Engineer: What is the target?

Analyst: ArsD, the arsenical resistance operon trans-acting repressor from Bacillaceae, or possibly one domain of it.

Engineer: We start from a 75-residue minibinder.

Target: MKKKLLVELFPKYLVQSESTECSPQSGCCDTVSNESDAEMQELKQRLLEKFKDQVIVQIYNYQIHLDLVLTQKKLTSILEERGLRAIASNAEKTIQYATPAVIVNGKLLSLATFPRLEEIYQSINDEIMIST

Starting binder: NNLSKKEKKILRQAAKVALNIAIDELEKKGLKGKEKRKEFIKLMEEYFRDFAKENPEEYKELLKEMLKEFKKYFN

Structure prediction before any mutation:
């Protein structure tokens, strides 16, 4: 059975308080609100180019309820493992302040900041070497 | 020192999350002066209770760093 490394990308969780941004018309923001998504998609493409079928890259989309719930659970679980139980009980605040985040093969690479591309490459290479 | 460089980096990232949550909670309470500082320390002890039991000296150092960062937001 062929093992692939799961690379999980957690974009910055943006808290919305007002529904209108620049203009109520639909045309002014048809691409602007996707800046974080475009960066994550480019990163995903680069990882797939370099590692091919050795990795699965998942970008969490907080508009999908399941993705939001999984993000909350995964990031709180990681904090609990490090002895931060009281923070973990604040799931909404956890993802607000803990994102962006990167998990490689179930291991936290970065929290509350986006790592350099070289750090992600090295983490993936290290995990591949362990599994072989 | 028993924590690796990578583990210390992650610990500091987690401390930043805790700091931001604590600042949010303190602002909601409207505390000022000494009461704000006391409540901050109480929150850090709650947030890091399990970590501090396993790593008392590392927690002592971490708390000093977090208090320095907290003072930037405190008045």
């Amino acid at each position: 059975m062929k093992k692939k490394l799961l690379v999980e990308l957690f974009p910055k969780y943006l808290v919305q308080s007002e529904s209108t941004e620049c203009s109520p018309q639909s045309g002014c923001c048809d691409t602007v609100s996707n800046e974080s998504d475009a960066e994550m998609q480019e990163l995903k493409q680069r990882l797939l180019e370099k590692f091919k079928d050795q990795v699965i890259v998942q970008i969490y989309n907080y508009q999908i309820h399941l993705d939001l719930v999984l993000t909350q659970k995964k990031l709180t679980s990681i904090l609990e493992e490090r002895g931060l139980r009281a923070i973990a009980s604040n799931a909404e605040k956890t993802i607000q302040y803990a994102t962006p985040a990167v998990i490689v093969n179930g291991k936290l690479l970065s929290l509350a900041t986006f790592p350099r591309l070289e750090e992600i490459y090295q983490s993936i290479n290290d995990e591949i070497m362990i599994s072989t | 020192n028993n924590l690796s460089k990578k583990e210390k980096k992650i610990l500091r990232q987690a401390a930043k999350v805790a700091l931001n949550i604590a600042i949010d909670e303190l602002e909601k309470k409207g505390l000022k002066g000494k009461e704000k500082r006391k409540e901050f320390i109480k929150l850090m002890e709650e947030y890091f209770r399990d970590f501090a039991k396993e790593n008392p000296e590392e927690y002592k150092e971490l708390l000093k760093e977090m208090l320095k960062e907290f003072k930037k937001y405190f008045n």

Where does it sit?

Analyst: Its first two helices lie against target residues from L79 to A98 and the strand L108 to L111. All structures and outcomes here are computed, so experiments might show otherwise.

Engineer: Take I10→V with V17→E, in binder helix 1. I10 rests on target R82 and L108, and V17 on Y97, A98 and L111. Should this variant bind worse?

Analyst: Yes, far worse by prediction, with no reliable pose. Burying a charge among hydrophobic residues is probably costly, but shortening I10 may matter too.

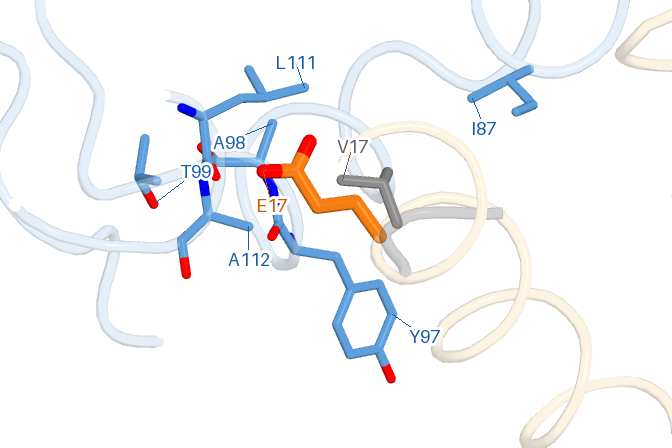
V17→E overlaid on the earlier pose near Y97, A98 and L111, with the old side chain gray, the new orange and target residues blue. The close-ups each come from a single predicted structure, whose polar contacts are dashed; the text goes by what most predictions agree on, which may be fewer bonds.

Engineer: Might A14→L with K42→E bind more poorly? In helix 1, A14 grazes target L79, L84 and L111; K42, in helix 2, has no lasting contact.

Analyst: No, predicted binding is similar, so the starting design remains the current lead. L14 meets R82, L84 and L111, suggesting room for a larger side chain, while E42 stays clear.

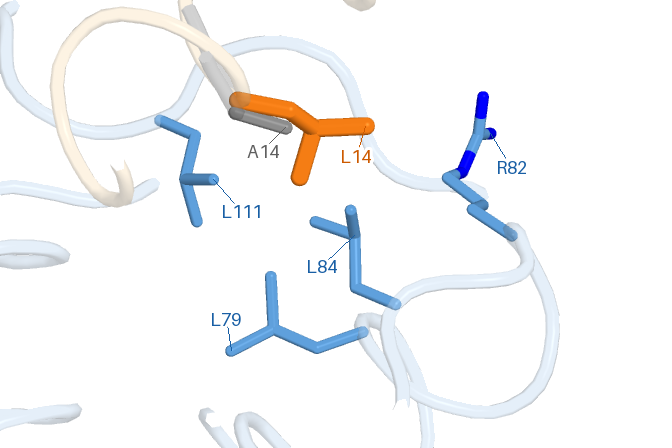
A14→L beside target L79, R82, L84 and L111.

Engineer: How does K32→S fare, at a binder loop position away from the target?

Analyst: About equally in the model. Serine makes no steady contact either, which likely explains it.

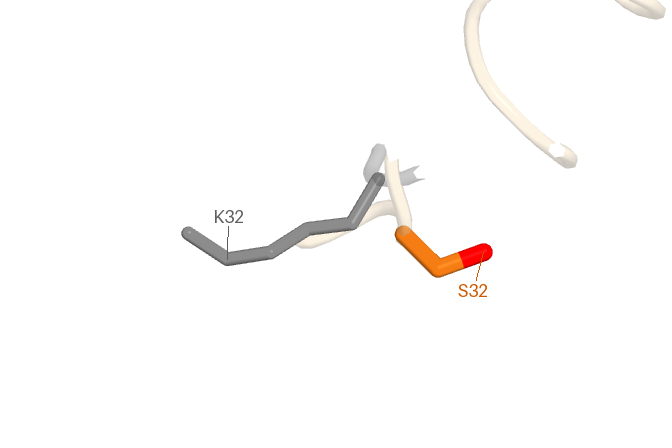
K32→S, with no target residue near enough to draw.

Engineer: In helix 1, Q13 lies against target S110 and L111, hydrogen-bonding to S110 and the L111 backbone. Is Q13→R an improvement or a regression?

Analyst: Neither; it is predicted on par. Arginine gives up those bonds but packs against L111 and T113, perhaps compensating.

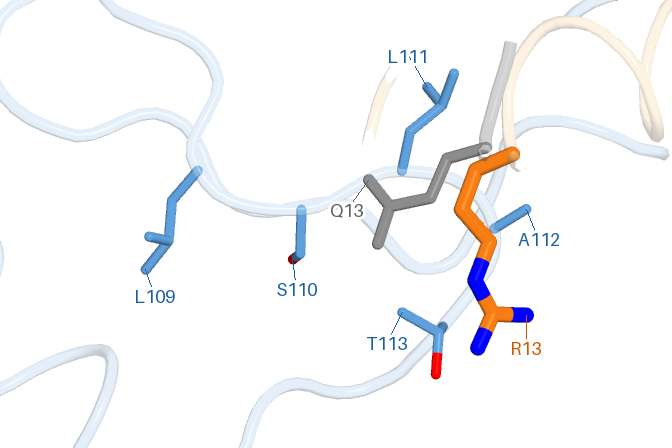
Q13→R beside target S110, L111 and T113.

Engineer: Should V17→L with K28→W bind worse? V17 sits against target Y97, A98 and L111; K28, later in helix 1, touches nothing consistently.

Analyst: Yes, worse is the prediction, and the pose is uncertain. Leucine's shape may fit poorly, though the tryptophan could be responsible.

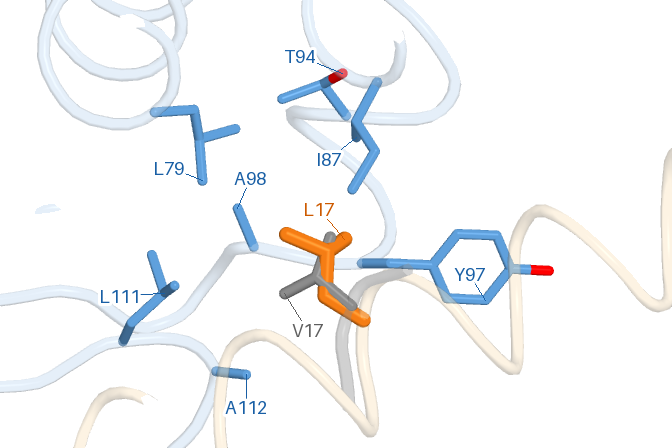
V17→L near target Y97, A98 and L111.

Engineer: Might A14→M with D24→N bind more poorly? A14 only brushes the target, while helix 1's D24 forms a salt bridge with K93 and packs against and hydrogen-bonds to Y97.

Analyst: No, similar binding is expected. M14 reaches L79, R82, L84 and L111, while N24 merely rests on K93. A gain and a loss may cancel.

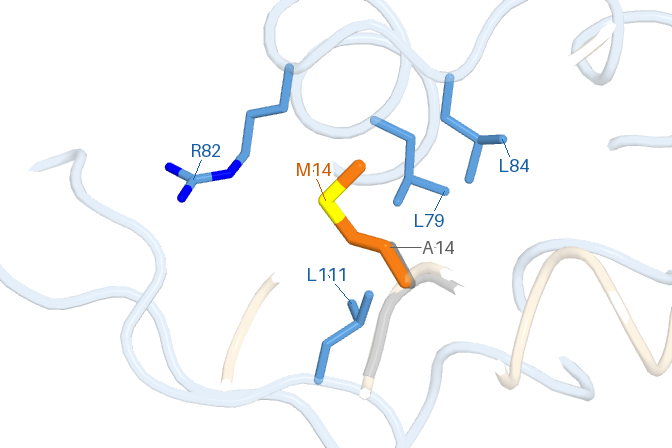
A14→M among target L79, R82, L84 and L111.

Engineer: How does K9→I fare? That helix 1 lysine pairs with target E119.

Analyst: About equally, as modelled. The salt bridge goes, along with binder Q13's hydrogen bond to S110, so neither seems essential.

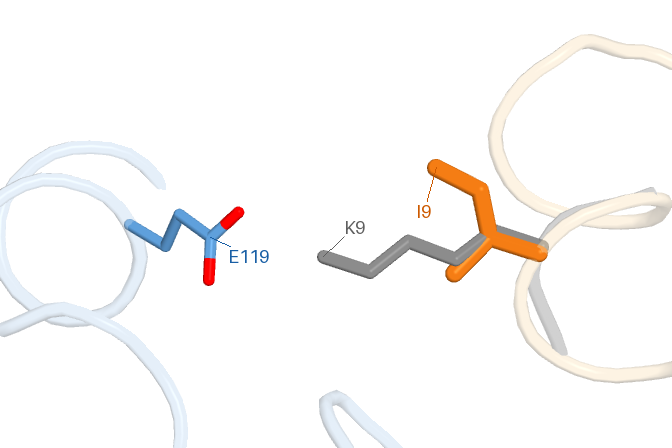
K9→I near target E119.

Engineer: In helix 2, F48 leans on target L84. Is F48→I an improvement or a regression?

Analyst: A predicted regression. Isoleucine hardly reaches L84, and binder V17 loses contact with L111. The ring's reach probably matters.

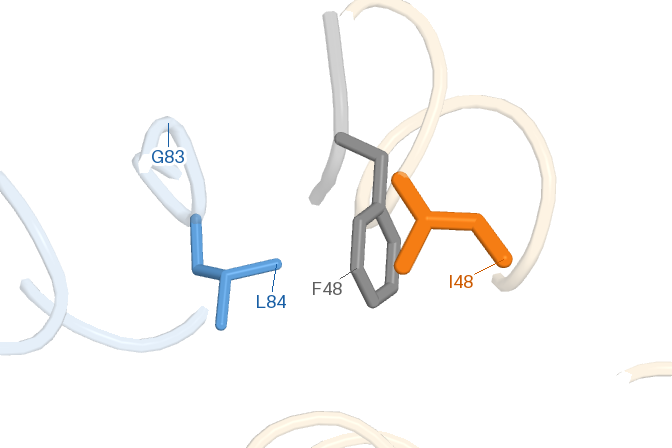
F48→I beside target G83 and L84.

Engineer: Should V17→I with I21→F bind worse? V17 contacts target Y97, A98 and L111, and I21, a helical turn along, contacts K93 and Y97.

Analyst: No, it should bind better, and it becomes the current lead. I17 adds L79 and A112, while F21 adds I87, N90 and T94. Both plausibly fill the surface more completely, but their contributions cannot be separated.

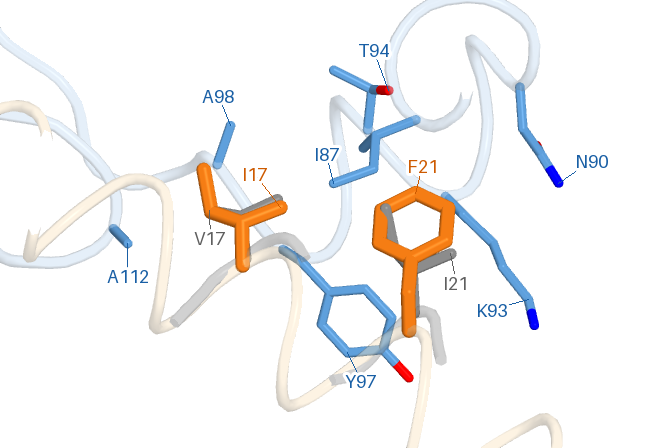
V17→I and I21→F near target I87, N90, K93, T94, Y97, A98 and A112.

Engineer: Might I10→M, replacing the isoleucine against target R82 and L108, bind more poorly?

Analyst: Yes, much poorer binding is expected, without a dependable pose. Methionine is also hydrophobic, so isoleucine's branched shape may be what counts.

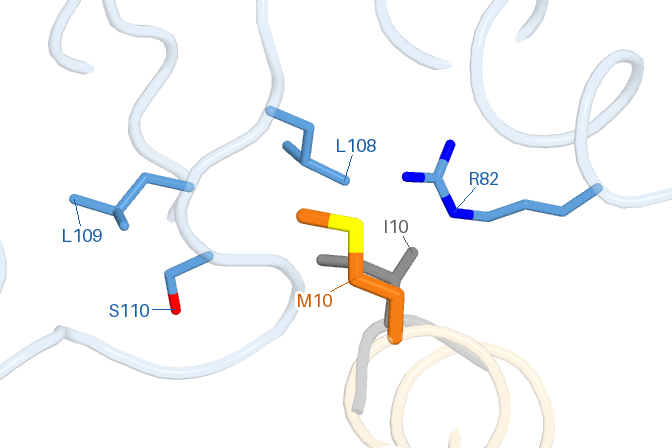
I10→M near target R82 and L108.

Engineer: How does I10→D with A18→V fare? I10 has those same partners, and helix 1's A18 just grazes target I87.

Analyst: Far worse in the prediction, with placement unresolved. Aspartate beside L108 would replace hydrophobic packing with charge, and valine might add crowding.

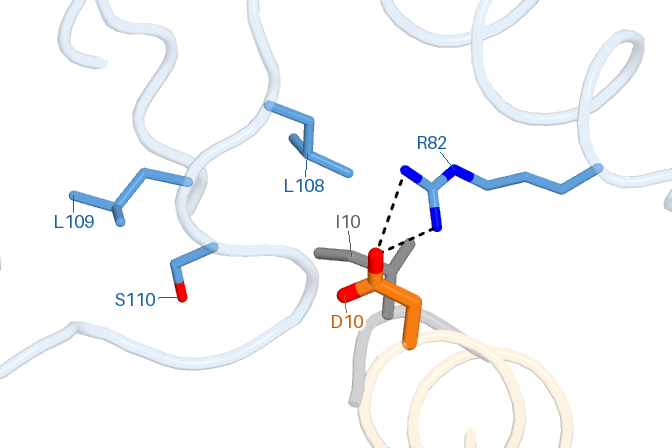
I10→D near target R82 and L108.

Engineer: Is I10→G with D50→Y an improvement or a regression? I10 covers target R82 and L108; D50, in helix 2, touches G83 and forms a salt bridge with R85.

Analyst: A large predicted regression, with no trustworthy pose. Glycine removes the side chain and tends to destabilize helices, while tyrosine cannot make the salt bridge. Either could contribute.

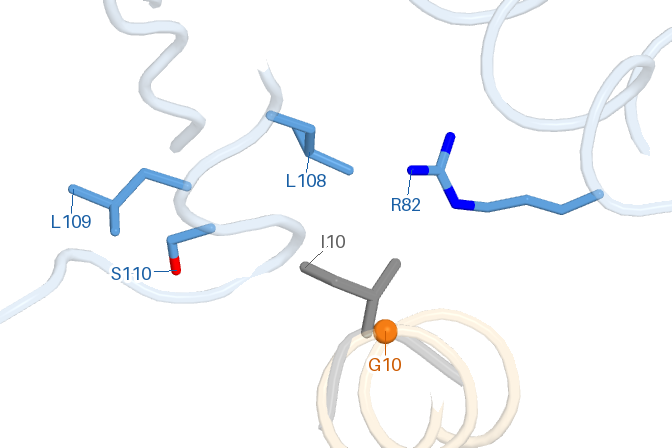
I10→G overlaid on the earlier pose near target R82 and L108.

Engineer: Should A14→I bind worse? In the current lead, A14 lightly touches target L79 and L84.

Analyst: No, it should bind far better, and it is carried forward. I14 packs against L79, R82, L84 and L111, although I10 loses R82. Methionine reached the same residues without a predicted gain, so isoleucine's compact branching may fit best. However, the methionine and leucine variants had second mutations and an earlier background.

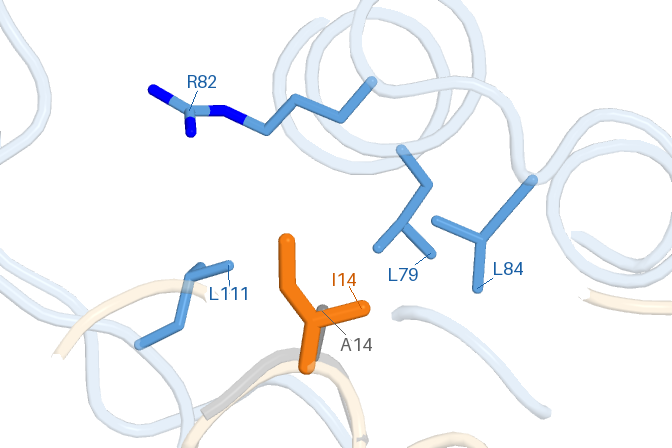
A14→I among target L79, R82, L84 and L111.

Engineer: Might K16→R with F21→V bind more poorly? In helix 1, K16 hydrogen-bonds to the target's A112 backbone, and F21 spans I87, N90, K93, T94 and Y97.

Analyst: Yes, far poorer binding is expected. R16 holds no steady contact, and V21 only skims I87, K93 and Y97. Valine is probably too small, though the lost bond may also count.

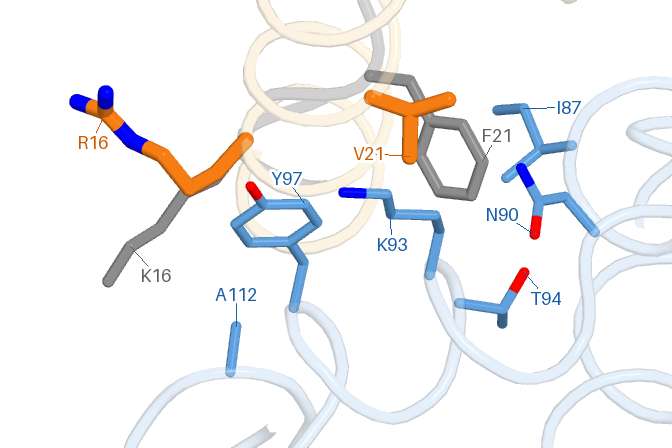
K16→R and F21→V near target I87, K93, Y97 and A112.

Engineer: How does Y47→W fare? This helix 2 tyrosine lies on target I87.

Analyst: Far worse, by prediction. Tryptophan still meets I87, and binder D50 loses G83 while I17 gains L79. These contacts don't explain so large a drop.

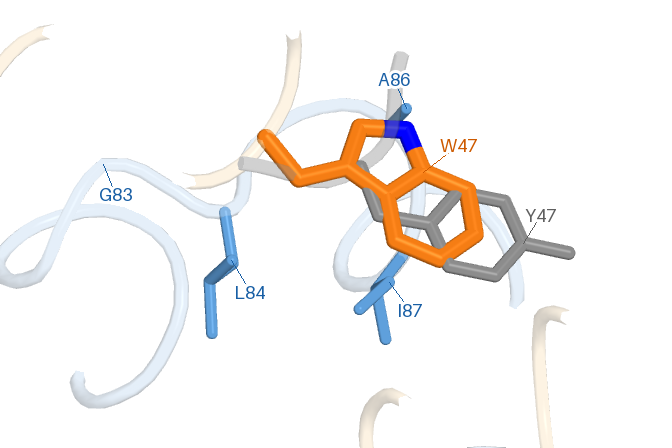
Y47→W near target A86 and I87.

Engineer: Is K16→M with D50→N an improvement or a regression? K16 bonds to the target's A112 backbone, and D50 touches G83.

Analyst: A large regression in the model. M16 loses that bond, while N50 keeps G83 but drops the negative charge near R85. Either might matter; neither is tested alone.

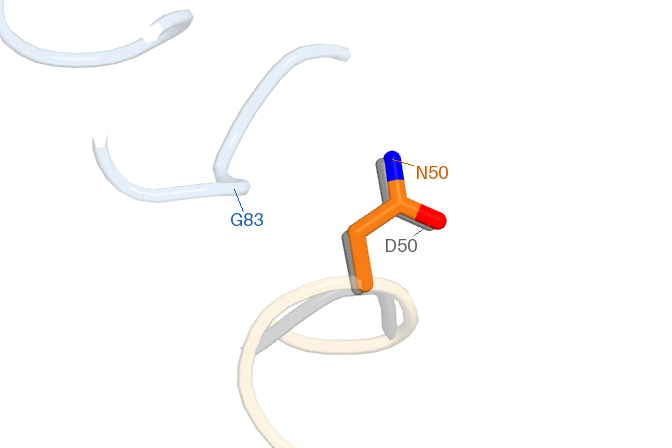
D50→N beside target G83.

Engineer: Should D50→E with A52→R bind worse? D50 rests on target G83, while A52, also in helix 2, has no persistent contact.

Analyst: No, it should bind better, making it the current lead. E50 keeps the G83 packing, gains a backbone-to-backbone hydrogen bond there, and bonds to the R85 backbone. Glutamate's extra length may help, although R52, despite staying clear of the target, could contribute.

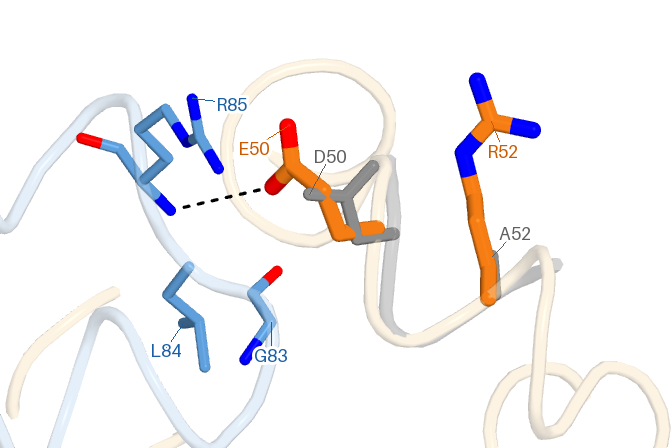
D50→E beside target G83, L84 and R85.

Engineer: Which design is best overall?

Analyst: That last variant, carrying A14→I, V17→I, I21→F, D50→E and A52→R. It is predicted to bind far better than the start, with a confidently modelled interface.

Final binder: NNLSKKEKKILRQIAKIALNFAIDELEKKGLKGKEKRKEFIKLMEEYFREFRKENPEEYKELLKEMLKEFKKYFN

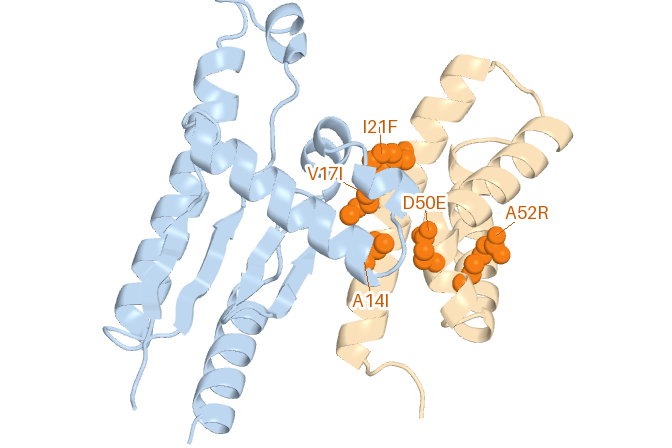
The final complex, with the target pale blue, the binder pale orange and side chains that differ from the start as orange spheres.

Engineer: What does this target want from a binder?

Analyst: The predictions favor a hydrophobic stripe along binder helix 1: isoleucine at 10 against target L108, at 14 against L79, R82, L84 and L111, and at 17 against Y97 and A98, then phenylalanine at 21 between I87 and Y97. On helix 2, they favor Y47 on target I87, F48 on L84, and an acidic residue at 50, beside G83 and R85.

Binder positions 9, 13 and 32 appear more tolerant. The predictions argue against replacing I10, shrinking F48 or enlarging Y47 to tryptophan. On the weaker evidence of paired mutations, they also disfavor charge or leucine at 17, a small residue at 21, and replacing K16.